Side-chain changes in a nanobody designed against an Actinomadura transcriptional regulator

The target was a winged helix-turn-helix transcriptional regulator from Actinomadura, or possibly one domain of it: MITTNRFSSSIWDDVEHAILRAAQRPSTCREIATVAGLTPDTVKTQIDVQARGGLIVQSVDGGVRYQLTVAGWKRLFALADTARPGQQAAA

The starting binder was a nanobody, numbered here sequentially along its chain: EVQLVESGGGLVQTGGSLRLSCTASGSISSETILGWYRQVPGTQYELVAGINYDGIAAYEDSVKGRFTISRDNAKNTLYLQMNSLKPEDTGMYYCAGADLATRPISWGQGTQVTVSS

Folding the sequences together gives this model.
């Protein structure tokens, strides 16, 4: 069962945004969880999803740190949700 | 809310270089990300490169090694150094900024880059 208070599409966008925002700089899963206000298990699951989608990659120093790809940056711009009429970032 | 103005576009030969600038008016916080998008006519907008306040950047694969994004936070200015230009780089280039805490995205008006073969 999916409860709307944890995993609705709007809530998933907020969770995704928080993780992507935290991963702008190379960060461990625990660091991301702390910054995003999420549990480490939630972050790990979402990082795996985002990595398979090409939004996050392990950092240049190799190991357990995560960092955004350009696709992750594009998603951050899209999730910033503009109020400007007439123009919008292309996906 | 941030107003963005691009400059530096133009006509250049294949193999040439251009440097785009984007000056932001108004406040930019440490939560602001900046980027360059481009659009080839008849296609979707493509994020070419993005950069955060700390200078951490990412690039589309097709421009890696040829383009360098940078920002000068003291001058509220974003740059894109484009080297080894190819005709497929032709398009309208837009500066974009989003404050991740307050969430309006801002777009510039665009600057045309045309690379002749």
């Amino acid at each position: 069962m999916i409860t709307t208070n944890r995993f609705s599409s709007s809530i998933w966008d907020d969770v995704e945004h928080a993780i992507l925002r935290a991963a702008q700089r190379p960060s461990t899963c625990r660091e991301i969880a702390t910054v995003a206000g999420l549990t480490p298990d939630t972050v790990k699951t979402q990082i795996d999803v985002q990595a398979r989608g090409g939004l996050i990659v392990q950092s240049v120093d190799g190991g357990v740190r995560y960092q955004l790809t350009v696709a992750g940056w594009k998603r951050l711009f899209a999730l910033a949700d503009t109020a400007r009429p007439g123009q919008q970032a292309a996906a | 809310e941030v107003q963005l103005v691009e400059s530096g576009g133009g006509l250049v030969q294949t193999g040439g270089s251009l440097r785009l600038s984007c000056t932001a008016s108004g406040s930019i916080s440490s939560e602001t990300i900046l980027g360059w998008y481009r659009q080839v006519p008849g296609t979707q907008y493509e994020l070419v490169a993005g950069i955060n306040y700390d200078g951490i950047a990412a690039y589309e694969d097709s421009v890696k090694g040829r383009f360098t994004i940078s920002r000068d936070n003291a001058k509220n200015t974003l740059y894109l150094q484009m080297n080894s230009l190819k005709p497929e780089d032709t398009g309208m280039y837009y500066c974009a900024g989003a404050d991740l805490a307050t969430r309006p995205i801002s777009w510039g008006q665009g600057t045309q880059v045309t690379v002749s073969s």

All structures and outcomes below were predicted computationally, and none was checked by experiment.

Grafting Y59F onto CDR2 of the starting binder left its predicted grip essentially unchanged. Both rings only grazed the target's V70, suggesting that the tyrosine hydroxyl contributed little. The starting design remained the parent, the best design so far and the basis for the next candidate.

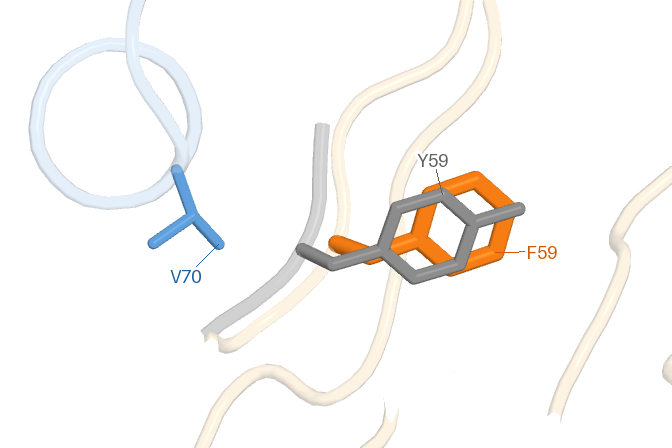
Y59F beside the target's V70, with the old side chain in gray, the new one in orange and target residues in blue. Each close-up shows one of several predicted models, with close polar atoms joined by dashes; only those that persist from model to model count as bonds in the text.

The candidate combining N52Y in CDR2 with I105Y in CDR3 was predicted to bind far worse than the parent. The binder's N52 had rested against the target's W73, while I105 had lain on F77 and T82 and made a backbone hydrogen bond to T82. No reliable binding mode emerged with the tyrosines. Either bulky ring might have crowded the interface, and both were discarded.

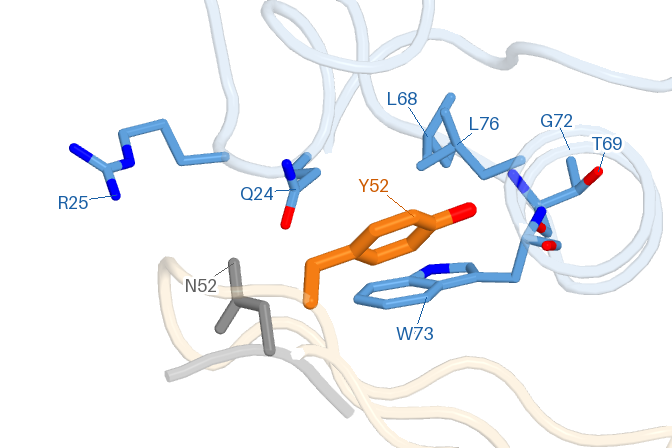
N52Y, laid onto the parent's pose, near the target's Q24, R25, W73 and L76.

With I28L in CDR1 and I105R in CDR3, the nanobody was expected to be a better binder. Residue 28 made no lasting target contact in either form. R105 gave up the contacts with the target's T82, but kept F77 and formed a salt bridge with D81. Arginine plausibly suited this site because its aliphatic stem could cover the ring while its charged tip reached the carboxylate, although it was not tested alone. Both changes passed into the new parent.

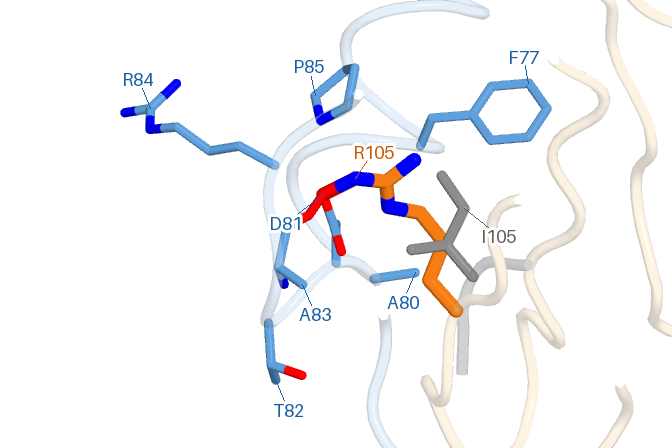
I105R among the target's F77, A80, D81 and T82.

Introducing N52S and R103I greatly loosened the predicted grip. In the parent, the binder's N52 hydrogen-bonded to the target's Q24 as well as touching W73, and R103 in CDR3 formed a salt bridge with D14 and leaned on H17. The model could not place this candidate with confidence. Serine may have been too short to replace the amide, and isoleucine could not pair with an acid. Neither was kept.

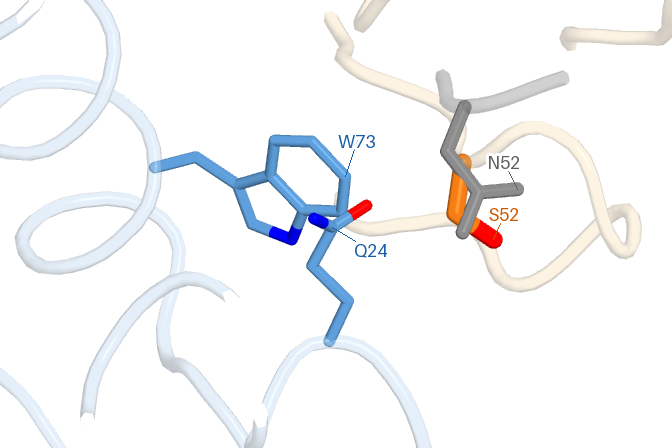
N52S beside the target's Q24 and W73.

The P104V candidate, changed only in CDR3, was judged better in computed binding. Proline had just brushed the target's A80, whereas valine sat against R84. The gain could have come from that contact or from freeing the backbone of the proline ring between the binder's R103 and R105. This candidate became the parent.

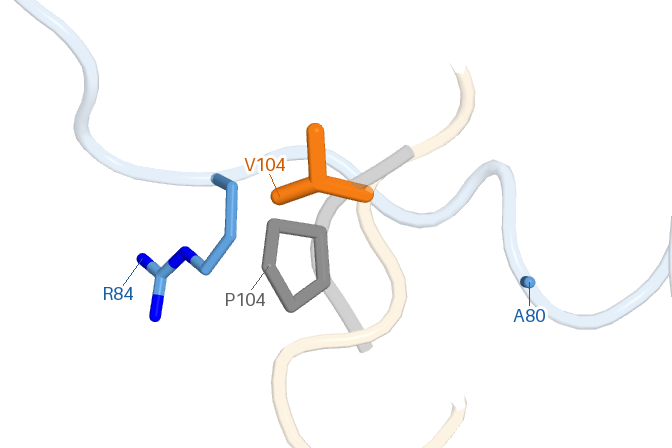
P104V near the target's A80 and R84.

A98Q in CDR3 gave what was predicted to be a much poorer binder. Alanine had fitted against the target's F77. Glutamine kept that contact, reached A80 and hydrogen-bonded to the backbone of L76, but the binder's R103 lost its contact with A80. A longer, polar side chain on this nonpolar stretch of helix probably cost more than the added hydrogen bond returned. Alanine was retained.

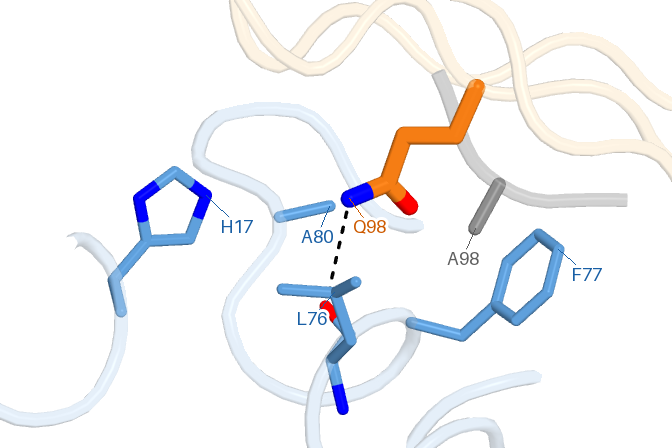
A98Q against the target's L76, F77 and A80.

Adding I33Q in CDR1 and I51V in CDR2 sharply weakened the modelled hold on the target. The binder's I33 had nestled among the target's W73, L76 and F77, while I51 had only skimmed W73. The candidate had no dependable pose and was dropped. An amide in that hydrophobic cluster seemed a likelier cause than the modest trimming at 51, though the two were not separated.

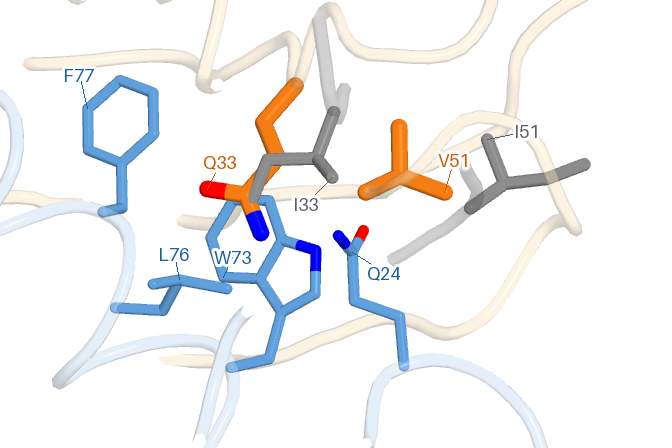
I33Q and I51V with the target's Q24, W73, L76 and F77.

Predicted binding was worse for the candidate carrying E31R and I51G. The binder's E31, in CDR1, had formed a salt bridge with the target's R21, but the arginine found no stable partner, as might be expected of two like charges. Residue 51 remained marginal to W73, and the binder's A58 gained a contact with V70. The charge reversal offered a ready explanation, although glycine might also have destabilized CDR2. The parent was kept.

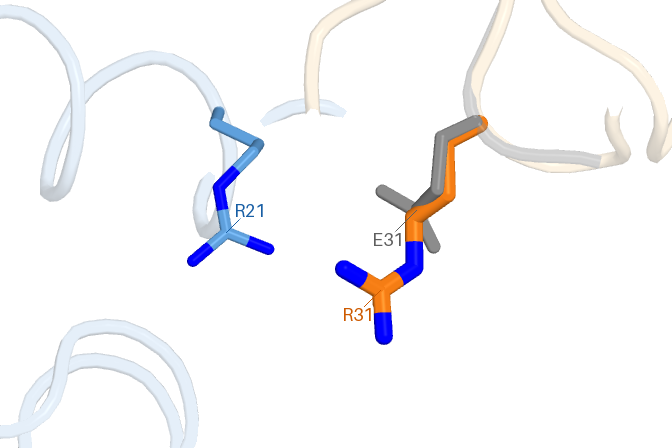
E31R and the target's R21, with the parent laid onto the new pose.

G97L with R103S, both in CDR3, was expected to yield a poorer binder. Residue 97 hardly reached the target's F77 before or after. S103 still touched A80 but lost the arginine's salt bridge with D14 and its contact with H17. A new backbone hydrogen bond from the binder's L100 to H17 apparently did not compensate, and the pair was set aside.

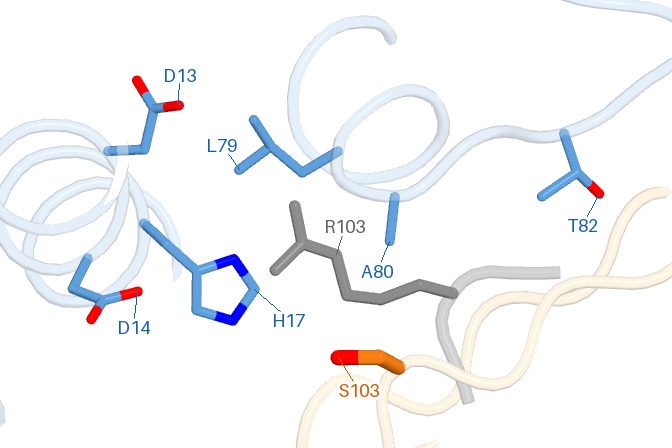
R103S near the target's D14, H17 and A80.

Grafting I51Y and L100Q onto the parent loosened its predicted grip considerably. Even as tyrosine, residue 51 scarcely met the target's W73. In CDR3, L100 had spanned the target's R21 and L76, whereas glutamine kept R21, lost L76 and hydrogen-bonded to Q24. Trading nonpolar contact for a polar bond may have been unfavorable, or the tyrosine may have fitted poorly within the nanobody. Neither change was carried forward.

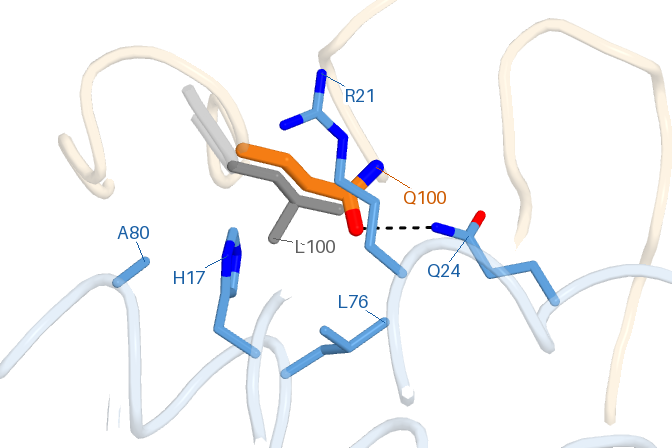
L100Q among the target's R21, Q24 and L76.

The candidate with G50Y in CDR2 and T102D in CDR3 was judged far worse in predicted binding and was rejected. Where glycine had lightly touched the target's W73, tyrosine pressed on W73, K74 and F77. However, the binder's L47 lost W73 and F77, and I33 lost L76, which suggested that the ring displaced well-seated neighbors. Residue 102 also lost its faint contact with the target's R84. New contacts from the binder's L100 to H17 and from R105 to A80 did not appear to offset these losses.

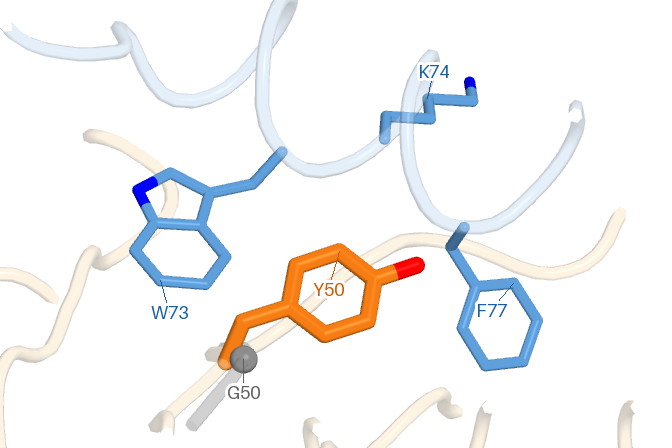
G50Y against the target's W73, K74 and F77.

With I56V in CDR2 and R103S, the nanobody was expected to bind much more poorly. Valine preserved the contact with the target's R25. Serine again kept A80 while losing D14 and H17, and the binder's R105 picked up T82. The recurring loss implicated residue 103, but the contacts did not show why this pairing fared worse than the one with G97L. The parent stood.

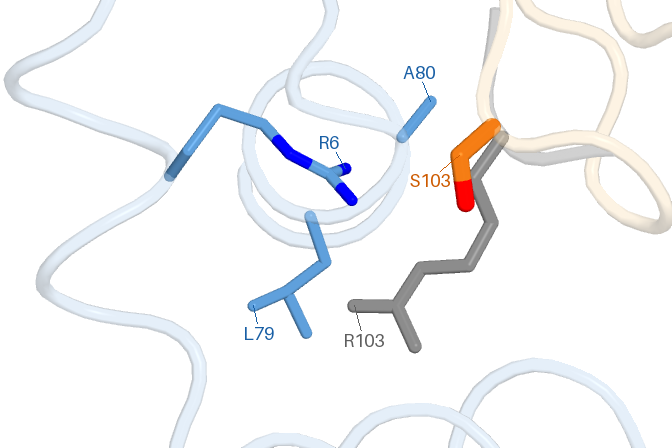
R103S near the target's R6, L79 and A80, with the parent laid onto the new pose.

Y59F, now applied to the parent bearing L28, V104 and R105, left the computed grip about the same. Both rings again lay at the very edge of contact with the target's V70, and tyrosine was retained.

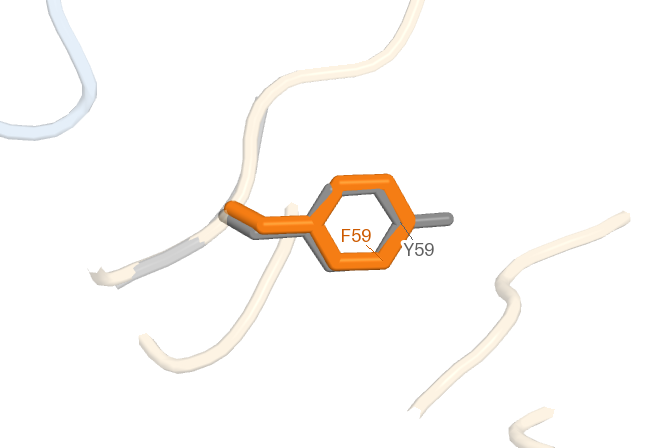
Y59F, with no target residue close enough to be drawn.

The V104S candidate was judged roughly equivalent to the parent in predicted binding. Serine lost valine's contact with the target's R84 and only brushed A80 and D81. The R84 contact therefore seemed dispensable, and the earlier gain from P104V more probably reflected the removal of proline. Valine stayed in the parent.

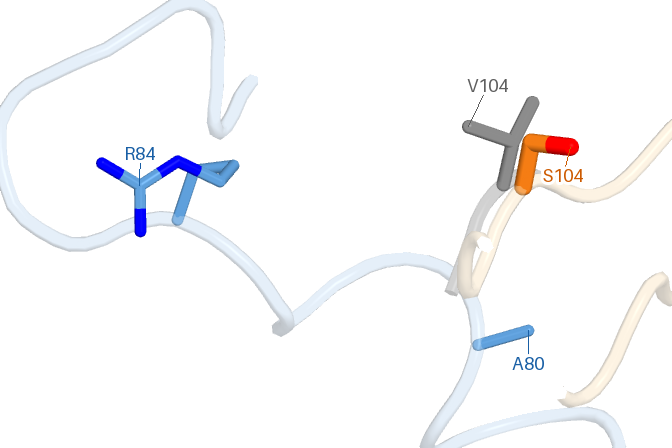
V104S near the target's A80 and R84.

I33F alone produced what was predicted to be a far poorer binder. Isoleucine had contacted the target's W73, L76 and F77 together, but with phenylalanine no trustworthy pose was found. Since the replacement was also hydrophobic, this site appeared to select for size and shape as well. The change was discarded.

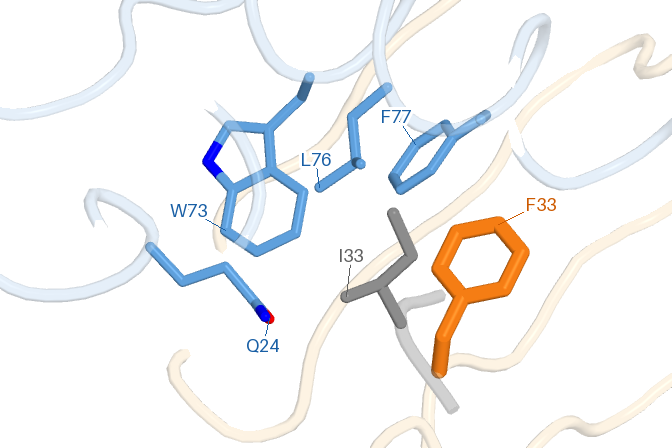
I33F among the target's W73, L76 and F77.

Introducing L100F and R103Q markedly weakened the predicted grip. The binder shifted on the target, with F100 retaining R21 and L76 and adding F7 and H17. Q103 touched F7 in place of the arginine's partners D14, H17 and A80. The broader aromatic contact probably could not make up for the lost salt bridge, and may itself have driven the shift. Both changes were left behind.

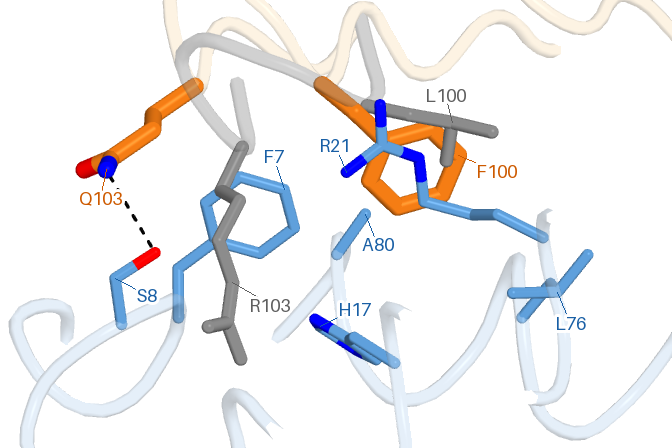
L100F and R103Q near the target's F7, H17, R21 and L76, with the parent laid onto the new pose.

Computed binding was far worse for the candidate pairing I33F with R103H. It could not be docked convincingly, so the binder's contacts from residue 33 to W73, L76 and F77, and from residue 103 to D14, H17 and A80, had no reliable counterparts. Histidine, shorter and mostly uncharged, was an unlikely substitute for arginine, but I33F alone had already had the same effect. The parent was unchanged.

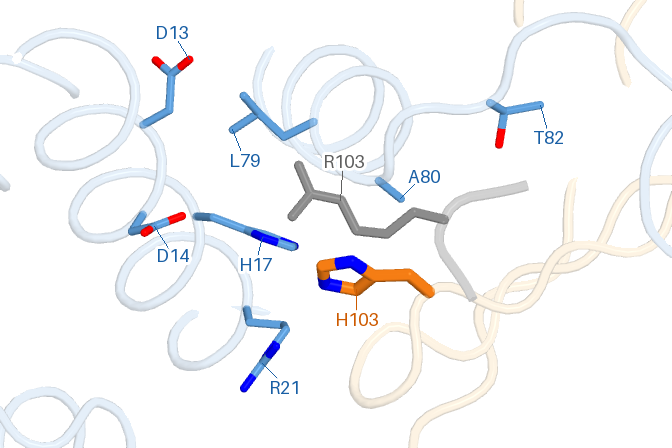
R103H near the target's D14, H17 and A80.

A57T in CDR2 with V104R in CDR3 was expected to give a better binder. Residue 57 had no persistent target contact before or after, and R104 lost valine's contact with the target's R84 and merely grazed A80. These contacts did not explain the improvement, nor could it be assigned to either change. The candidate became the parent.

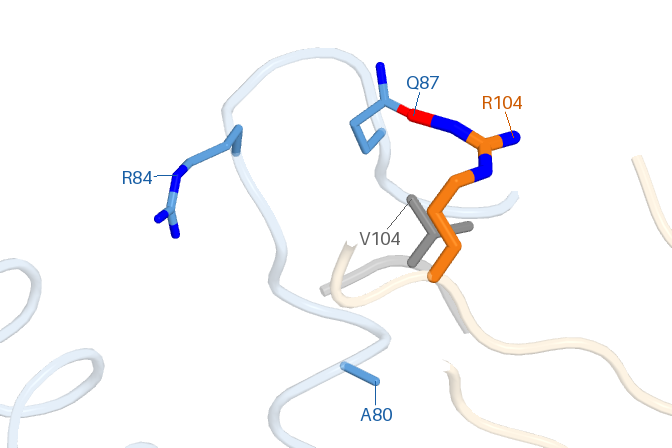
V104R near the target's A80, R84 and Q87.

Grafting A98W and L100Q onto that parent severely loosened its predicted grip. The binder's A98 had sat on the target's F77, and L100 on R21 and L76, but the candidate had no credible pose. Tryptophan was probably too large for the space alanine filled, and glutamine made the neighboring contact more polar. Neither was adopted.

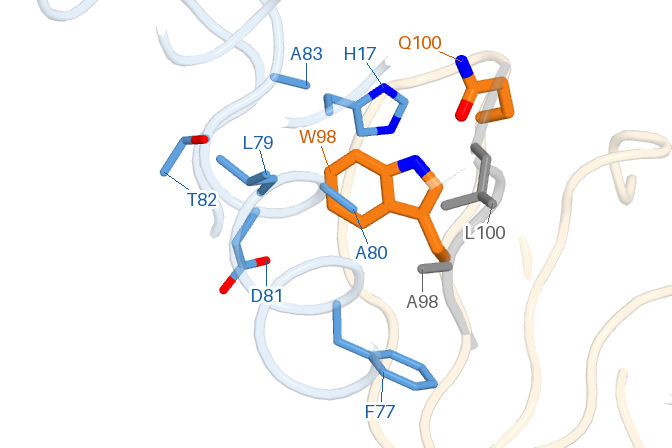
A98W and L100Q, laid onto the parent's pose, near the target's H17, F77 and A80.

The best design overall thus carried I28L, A57T, P104R and I105R. It had a confidently modelled interface and was predicted to bind far better than the starting nanobody.

Its sequence was: EVQLVESGGGLVQTGGSLRLSCTASGSLSSETILGWYRQVPGTQYELVAGINYDGITAYEDSVKGRFTISRDNAKNTLYLQMNSLKPEDTGMYYCAGADLATRRRSWGQGTQVTVSS

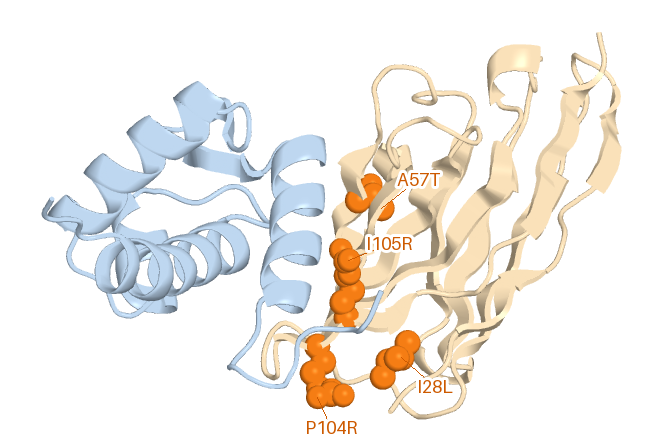
The final complex, with the target in pale blue, the binder in pale orange and the side chains that differ from the start as orange spheres.

Taken together, the predictions favored a close nonpolar fit around the target's helical residues W73, L76 and F77. The binder supplied it through I33, A58, A96, A98 and L100, together with the framework residues Y37 and L47, while the backbone of Y45 hydrogen-bonded to the target's K74. The evidence was most direct for isoleucine at 33 and a small side chain at 98, where single changes were strongly disfavored. Paired changes also pointed toward glycine at 50 and leucine at 100.

Around this core, the predictions favored complementary polar groups: an acid at binder position 31 for the target's R21, asparagine at 52 for Q24 and W73, and arginines at 103 and 105 for D14 and D81. In the final model those arginines also hydrogen-bonded to the target's backbone at L79 and F77, respectively. Every candidate lacking R103 fared worse, though each carried a second change. Position 59 accepted either ring tried, and position 104 accommodated varied side chains in place of proline. The changes to avoid, on these predictions, were those that put bulk or polarity into the core or broke a salt bridge at its rim, even when they brought new contacts.